# Designing an antibody against a helix-turn-helix protein

The surface this antibody covers combines exposed helix faces with a connecting loop, mixing hydrophobic side chains, charged groups and accessible backbone. It belongs to a helix-turn-helix type 11 domain-containing protein from Thermoprotei. All structures and binding effects here are computed, and none is measured.

Target sequence: MSERKTAKEIILEVLKKEKRPLSPKEIQKITGLNYNTIRGRLQDLKKAGLVVRTEKGWLYKEYAK

Starting antibody Fv: VH: QVQLVESGGGVVQPGGSLRLSCAASGFTFSKEHMHWVRQVPGKGLEWVAIIGYDGSYKYYADSVQGRFTISRDNSKKTLFLRMNSLRAEDTAVYYCAKPLEIPEGFHYWGQGTLVTVSS VL: DIQMTQSPSTLSASVGDRVTITCRASQGISNNLAWYQQKPGKAPKLLIYKASTLQSGVPSRFSGSGSGTEFTLTITSLQPEDFATYYCQQDDDLWTFGQGTKVEIK

The two are predicted to dock like this:
Amino acid sequence: MSERKTAKEIILEVLKKEKRPLSPKEIQKITGLNYNTIRGRLQDLKKAGLVVRTEKGWLYKEYAK
Amino acid sequence: QVQLVESGGGVVQPGGSLRLSCAASGFTFSKEHMHWVRQVPGKGLEWVAIIGYDGSYKYYADSVQGRFTISRDNSKKTLFLRMNSLRAEDTAVYYCAKPLEIPEGFHYWGQGTLVTVSS
Amino acid sequence: DIQMTQSPSTLSASVGDRVTITCRASQGISNNLAWYQQKPGKAPKLLIYKASTLQSGVPSRFSGSGSGTEFTLTITSLQPEDFATYYCQQDDDLWTFGQGTKVEIK
Repeated sequence: MSERKTAKEIILEVLKKEKRPLSPKEIQKITGLNYNTIRGRLQDLKKAGLVVRTEKGWLYKEYAK
Repeated sequence: QVQLVESGGGVVQPGGSLRLSCAASGFTFSKEHMHWVRQVPGKGLEWVAIIGYDGSYKYYADSVQGRFTISRDNSKKTLFLRMNSLRAEDTAVYYCAKPLEIPEGFHYWGQGTLVTVSS
Repeated sequence: DIQMTQSPSTLSASVGDRVTITCRASQGISNNLAWYQQKPGKAPKLLIYKASTLQSGVPSRFSGSGSGTEFTLTITSLQPEDFATYYCQQDDDLWTFGQGTKVEIK
């Protein structure tokens, strides 16, 4: 069951659950969050070492490899 | 012509439960995220919850987390809010709302349904 | 949570006046801000999104400006139908509304 979340935490949760690379537009379609927010938070998550950018989209770091 | 119609409001005692419904028409309901937003009479607006288009993702405001459940039935084009453990501060007009396909503000709102929690 | 603070809470004005309402965010929200108008007994109506983009069908006397933490809604020549309550709302991190500004007839 979901707990209280920020937009950044929601994006990370989606990447963990979907287990495949997602584009910012796919993440928006899933979450309903602001598109510009999604793009900015993905950069923040990348800087934090939690996600990676792949050719097919963004992926939770632990699923890379 | 998008139309959203809420129902199920009423008077309940603290600790009680209530289920709200929102009947949707004029758009492809199964492709849209849906929200509940509430307004305390004479006061401000508060976002309550979002549900993803297929029901897989649900998020709640802190004030209702653990007590409210958002759900949908896409075959009946209906959005629901189950409210448990109701408190006086949950007294509000409850709106269902949706943005356009790209969410930049709530473009469509229902008329609202009043929930009064009093002893 | 991002808190949104509107000022003033209530504003008295006459038809024809220029009206300015301010909304301040507790942290930077870029341009991720909307303005709504609400009349008694009615649902809110979206006026402006992305801080300055006018929603289709909204009169051009309405305008929005600002970015970051400080935003304004301006009505350049107040009309009788503009007496209402106005809300700002951020969508940078979930959704949070300001407390509202009531515009009343003087």

Numbering is sequential along each chain. Antibody residues carry VH or VL, and all others belong to the target. Each mutant is built on and compared with the running best, initially the starting Fv.

## VH H33Y and VL D91S

Can a larger ring pair with a smaller polar group?

Prediction: Computed binding goes down sharply. Originally, VH H33 hydrogen-bonds to the backbone of K29, I30 and G32, while VL D91 bonds to N34. The mutant cannot be placed reliably on the target, and neither substitution can be blamed alone.

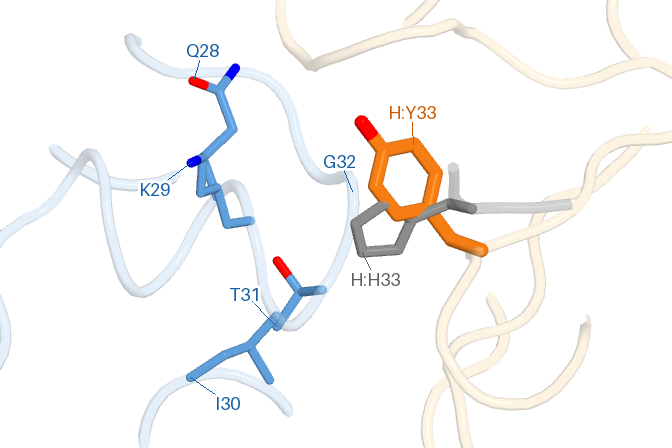
VH H33Y beside target Q28 through G32, with the old side chain gray, the new one orange and target residues blue. Only one of the repeated predictions is pictured each time, with dashes for its possible hydrogen bonds; the text counts only contacts that most of the models share.

## VH H33E and VL D92H

What if VH gains an acid and VL loses one?

Prediction: This pair comes out far behind. It replaces both the backbone-binding histidine and the aspartate that forms a salt bridge with R41, and no dependable bound structure emerges.

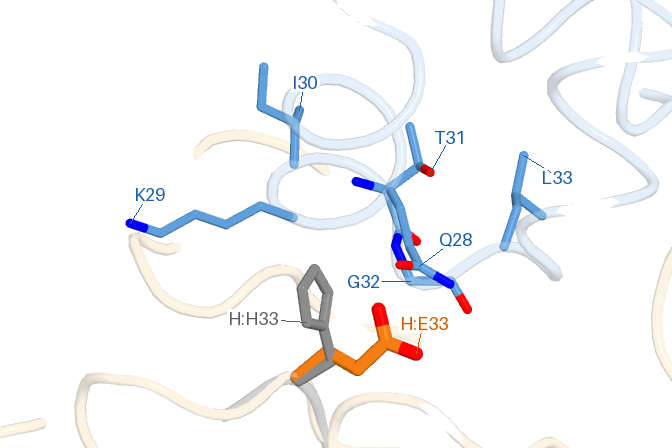
VH H33E laid onto the earlier pose, beside target Q28 through L33.

## VH P103G and VH E104D

Does the third VH loop need its proline?

Prediction: Computed binding is about level, so neither substitution is kept. Glycine gives up the proline's packing against Q28 and G32, but VH I102 takes over those contacts, which may compensate. Neither acid at VH 104 makes steady contact.

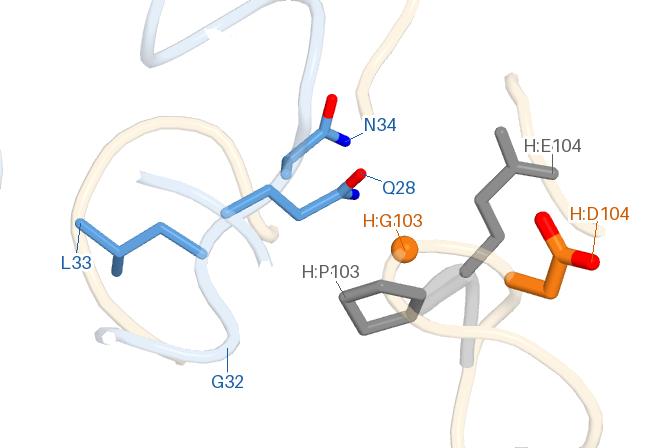
VH P103G and VH E104D with target Q28, G32, L33 and N34.

## VH G52S and VL D92G

What follows from removing one glycine and adding another?

Prediction: Modelled affinity is lower. VL G92 retains a backbone hydrogen bond to T37 but loses the hydrogen bond and salt bridge to R41. VH 52 only grazes I30 either way, making R41 the likelier explanation.

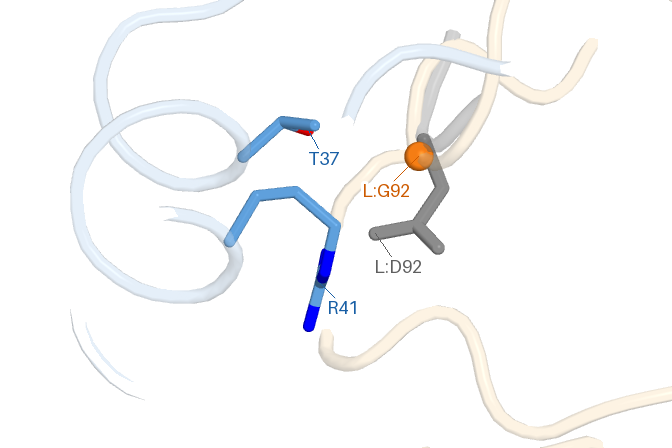
VL D92G with target T37 and R41.

## VL D91G and VL L94V

How do smaller side chains suit the third VL loop?

Prediction: They are expected to hurt badly. VL G91 loses the hydrogen bond to N34, and VL V94 lacks even the leucine's faint contacts. Hydrogen bonds from VH Y59 to E13 and VL D92 to R41 also disappear, suggesting a wider shift.

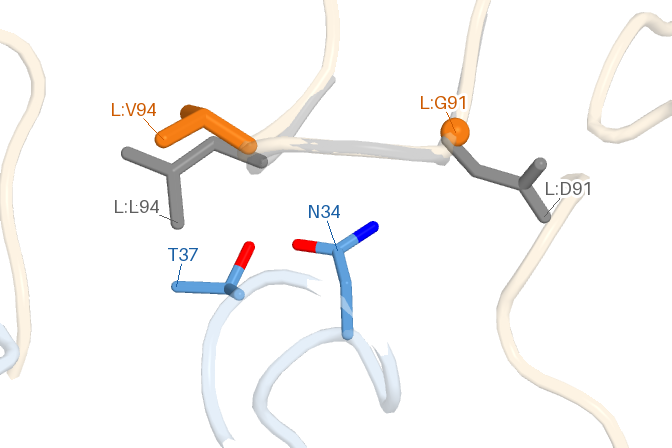
VL L94V and VL D91G near target N34 and T37, with the old binder laid onto the new pose.

## VH I50L and VH Y57F

Do two conservative substitutions matter?

Prediction: Computed affinity is much lower. VH Y57 lies against V14, K17 and I30 and hydrogen-bonds to E18, whereas phenylalanine rests on T31 instead. The missing hydroxyl may help position the ring. VH 50 makes only marginal contact before and after, though it could contribute.

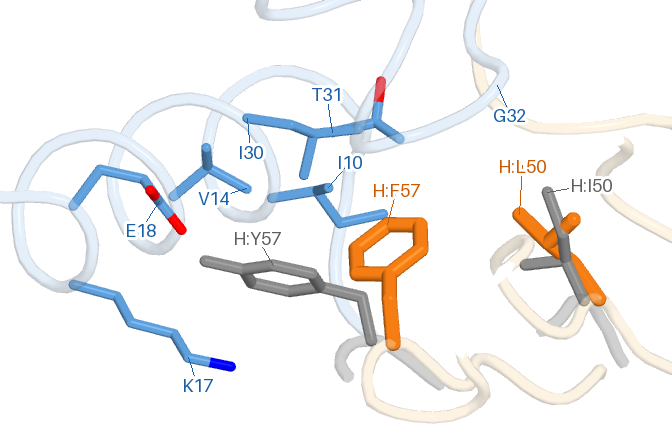
VH Y57F and VH I50L with target residues including V14, K17, E18, I30 and T31.

## VH Y53W and VH S56P

What do tryptophan and proline do in the second VH loop?

Prediction: Expected binding hardly moves, and the running best stands. VH W53 keeps the packing on K29 and adds a hydrogen bond to its backbone, while VH P56 loses a backbone bond to K17. Gain and loss may cancel.

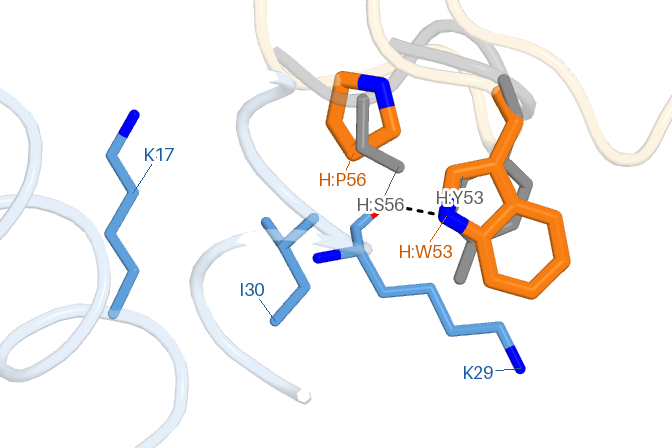
VH Y53W and VH S56P with target K17, K29 and I30.

## VH Y57K and VL N32T

Can lysine and threonine stand in for tyrosine and asparagine?

Prediction: The mutant falls far behind, with no trustworthy bound arrangement. Lysine could in principle pair with E18, but it lacks the tyrosine's flat packing surface. The asparagine that bonds to N34 is also gone, so the cause stays open.

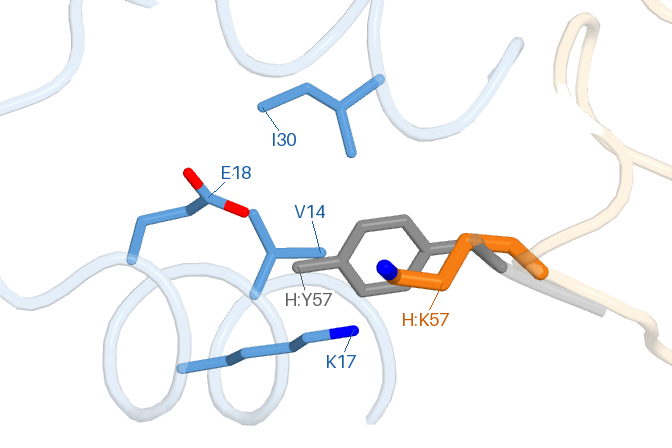
VH Y57K with target V14, K17, E18 and I30.

## VH K58S and VL D92S

What happens when two charged residues become serine?

Prediction: Computed binding goes down. VH 58 has no lasting contact in either form. VL S92, like the earlier glycine, holds T37 but releases R41, again suggesting that the negative charge matters.

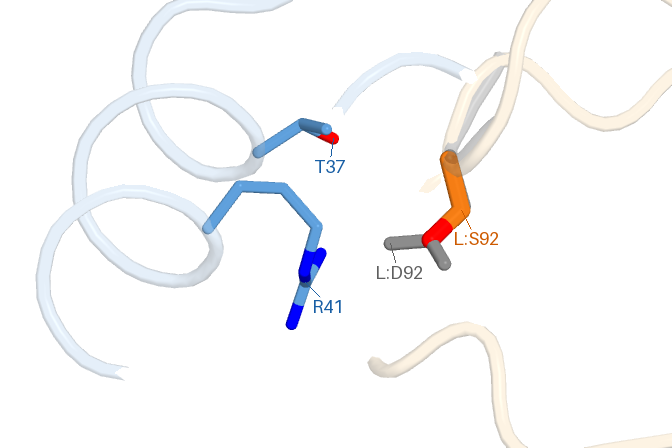
VL D92S with target T37 and R41.

## VH H33D and VL D93L

How does a new aspartate fare alongside a new leucine?

Prediction: Modelled affinity is far lower, and the binding geometry is uncertain. An acid may sit poorly among the backbone carbonyls near VH H33. Leucine's side chain also cannot form a hydrogen bond like that from VL D93 to the A7 backbone.

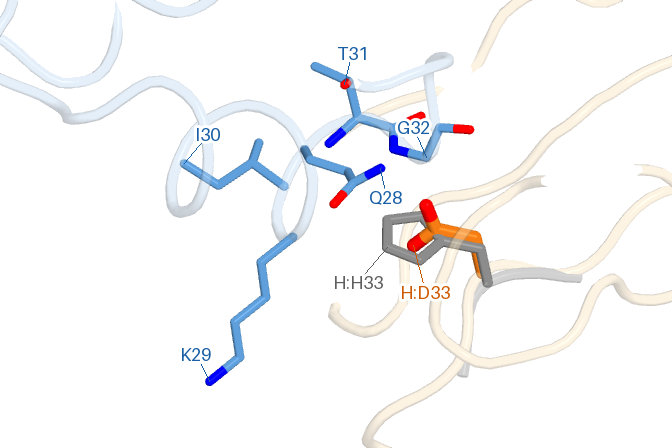
VH H33D laid onto the earlier pose, beside target Q28 through G32.

## VH Y57V and VH Y59S

Can small residues replace two neighboring tyrosines?

Prediction: Computed binding drops steeply, leaving no reliable pose. Together the rings cover K5, I10, V14, K17 and I30 and hydrogen-bond to E13 and E18. Valine and serine are probably too short to span that surface.

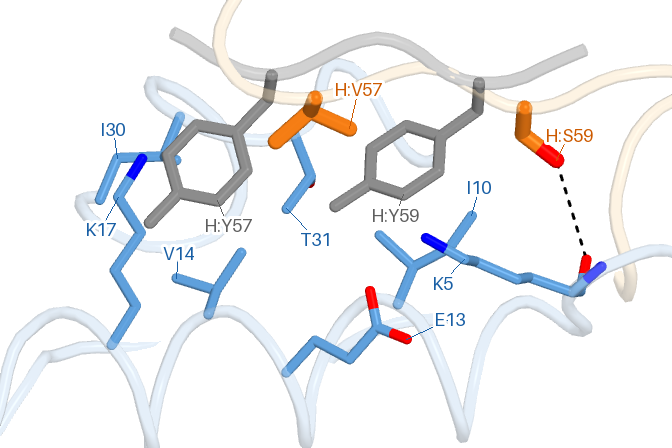
VH Y57V and VH Y59S with target residues including I10, E13, V14, K17 and I30.

## VH K31E and VH S56R

What comes of reversing one charge and adding another?

Prediction: Expected affinity is higher, and this mutant becomes the running best. VH R56 trades the serine's backbone bond to K17 for a salt bridge with E18. That pairing plausibly explains the gain, since VH 31 makes no steady contact, although longer-range charge effects may contribute.

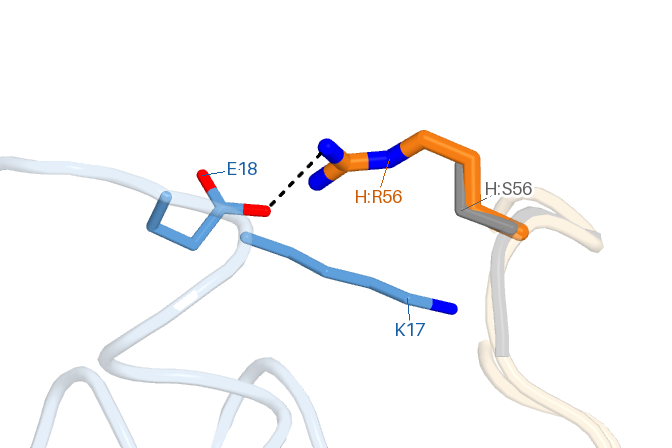
VH S56R with target K17 and E18.

## VH R56L and VL N32I

Can hydrophobic side chains serve at these polar contacts?

Prediction: The pair is expected to hurt greatly. Leucine cannot form the salt bridge with E18, nor isoleucine the hydrogen bond to N34. Elsewhere, VH Y59 loses its packing on K5 and bond to E13, and VL D91 stops packing against N34.

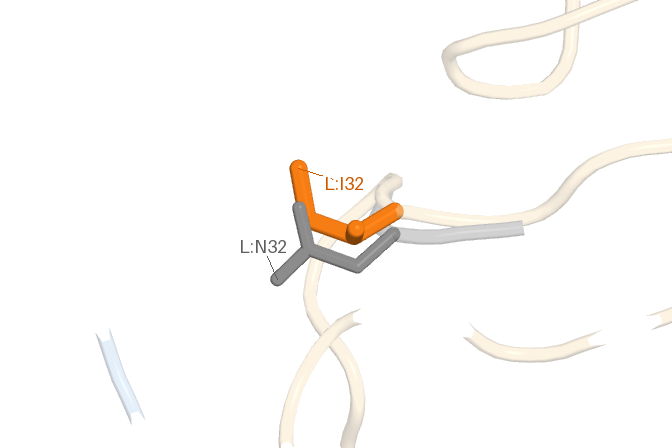
VL N32I, with the old binder laid onto the new pose and no target residue near enough to draw.

## VH H33P and VH P103G

What if one loop gains a proline as another loses one?

Prediction: This mutant comes out ahead, and both substitutions carry forward. VH P33 still rests on G32 but gives up the histidine's hydrogen bonds, by now to the Q28, K29 and G32 backbone. VH G103 brushes the target where the proline no longer had steady contact.

Meanwhile, VH E31 gains a salt bridge with K29, VH Y53 reaches I30, and VH D62 bonds to the R4 backbone. Compact residues may let the loops settle differently, but neither substitution is tested alone.

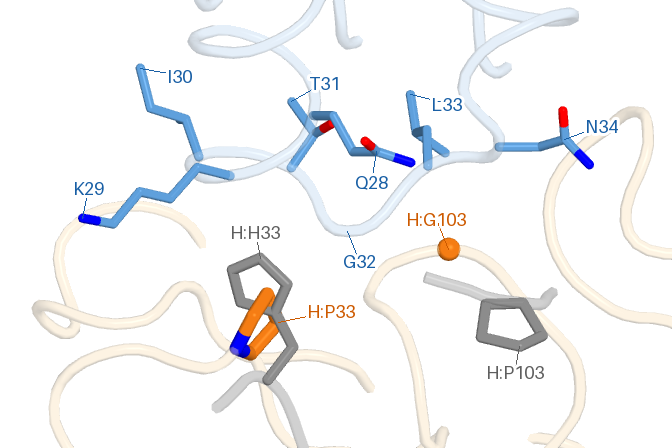
VH H33P and VH P103G with target Q28 through N34.

## VH Y59W and VH I102N

How does a broader ring combine with a polar loop residue?

Prediction: Computed binding goes up, giving a new running best. VH W59 leaves K5 and E13 to cover I10, V14, I30 and T31, a largely hydrophobic patch that should suit tryptophan. VH 102 moves from Q28 and G32 to Y35, packing there and forming a hydrogen bond between backbones. VH P33 and VH I50 also gain packing, and either substitution could drive the improvement.

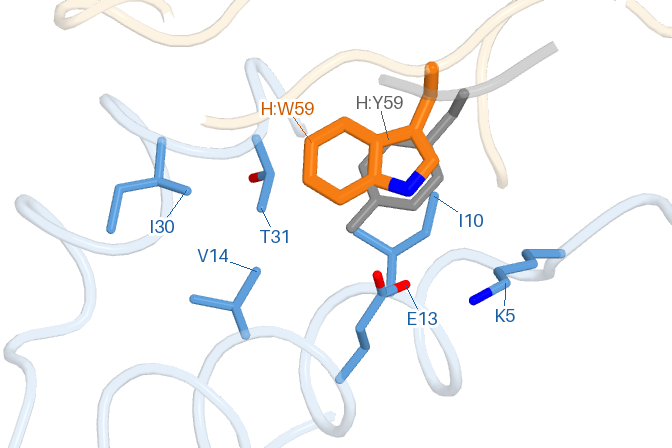
VH Y59W with target K5, I10, E13, V14, I30 and T31.

## VH G103H and VH E104Y

What do two added rings do in the third VH loop?

Prediction: Modelled affinity is essentially unchanged, and the pair is not kept. VH H103 meets Q28 and Y35, while VH Y104 lies against N34 and bonds to N36. These gains may be offset as VH N102 releases Y35 and VH E101 loses its backbone bond to K25.

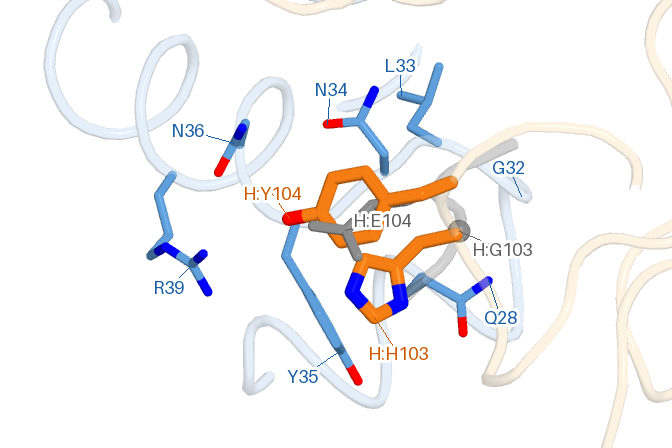
VH G103H and VH E104Y with target residues including Q28, N34, Y35 and N36.

## VH Y53N and VL D91N

Can asparagine replace both a ring and an acid?

Prediction: The mutant comes out roughly even, so the running best stays. VH N53 holds K29 but loses I30. VL N91 keeps the hydrogen bond to N34, though not the packing there or the backbone bond to T37. A new salt bridge from VH E32 to K29 and a hydrogen bond from VH N102 to K25 may compensate.

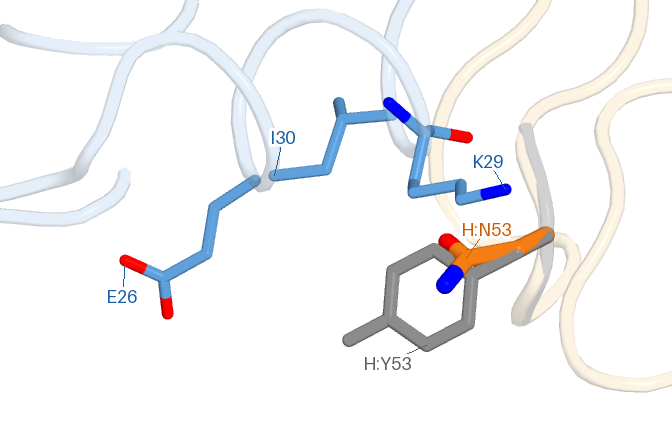
VH Y53N with target E26, K29 and I30.

## The resulting design

The overall best carries K31E, H33P, S56R, Y59W, I102N and P103G, all in VH. Its predicted affinity is far higher than the starting Fv's, and its interface is modelled with confidence.

Final sequences: VH: QVQLVESGGGVVQPGGSLRLSCAASGFTFSEEPMHWVRQVPGKGLEWVAIIGYDGRYKWYADSVQGRFTISRDNSKKTLFLRMNSLRAEDTAVYYCAKPLENGEGFHYWGQGTLVTVSS VL: DIQMTQSPSTLSASVGDRVTITCRASQGISNNLAWYQQKPGKAPKLLIYKASTLQSGVPSRFSGSGSGTEFTLTITSLQPEDFATYYCQQDDDLWTFGQGTKVEIK

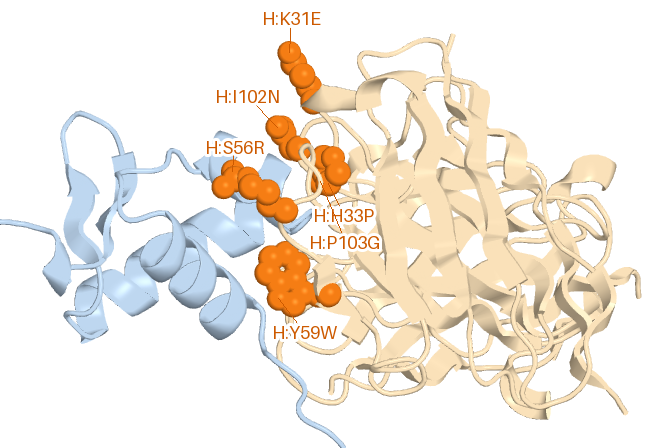
The final complex, with the target pale blue, the binder pale orange and side chains that differ from the start as orange spheres.

## What this target wants from a binder

The predictions favor aromatic side chains over the patch formed by I10, V14 and I30: tryptophan at VH 59 and tyrosine at VH 57, which also bonds to E18. They favor complementary charges nearby, with arginine at VH 56 facing E18 and aspartate at VL 92 facing R41. N34 appears to want hydrogen-bonding partners at VL 32 and VL 91, and the latter need not be charged. Near G32, proline at VH 33 works alongside glycine at VH 103, while asparagine at VH 102 reaches Y35.

Because the substitutions come in pairs, rules for single positions remain inferences. With that caution, the predictions argue against tyrosine or acids at VH 33, replacing VH Y57, removing the acid at VL 92, and stripping N34 of its polar partners.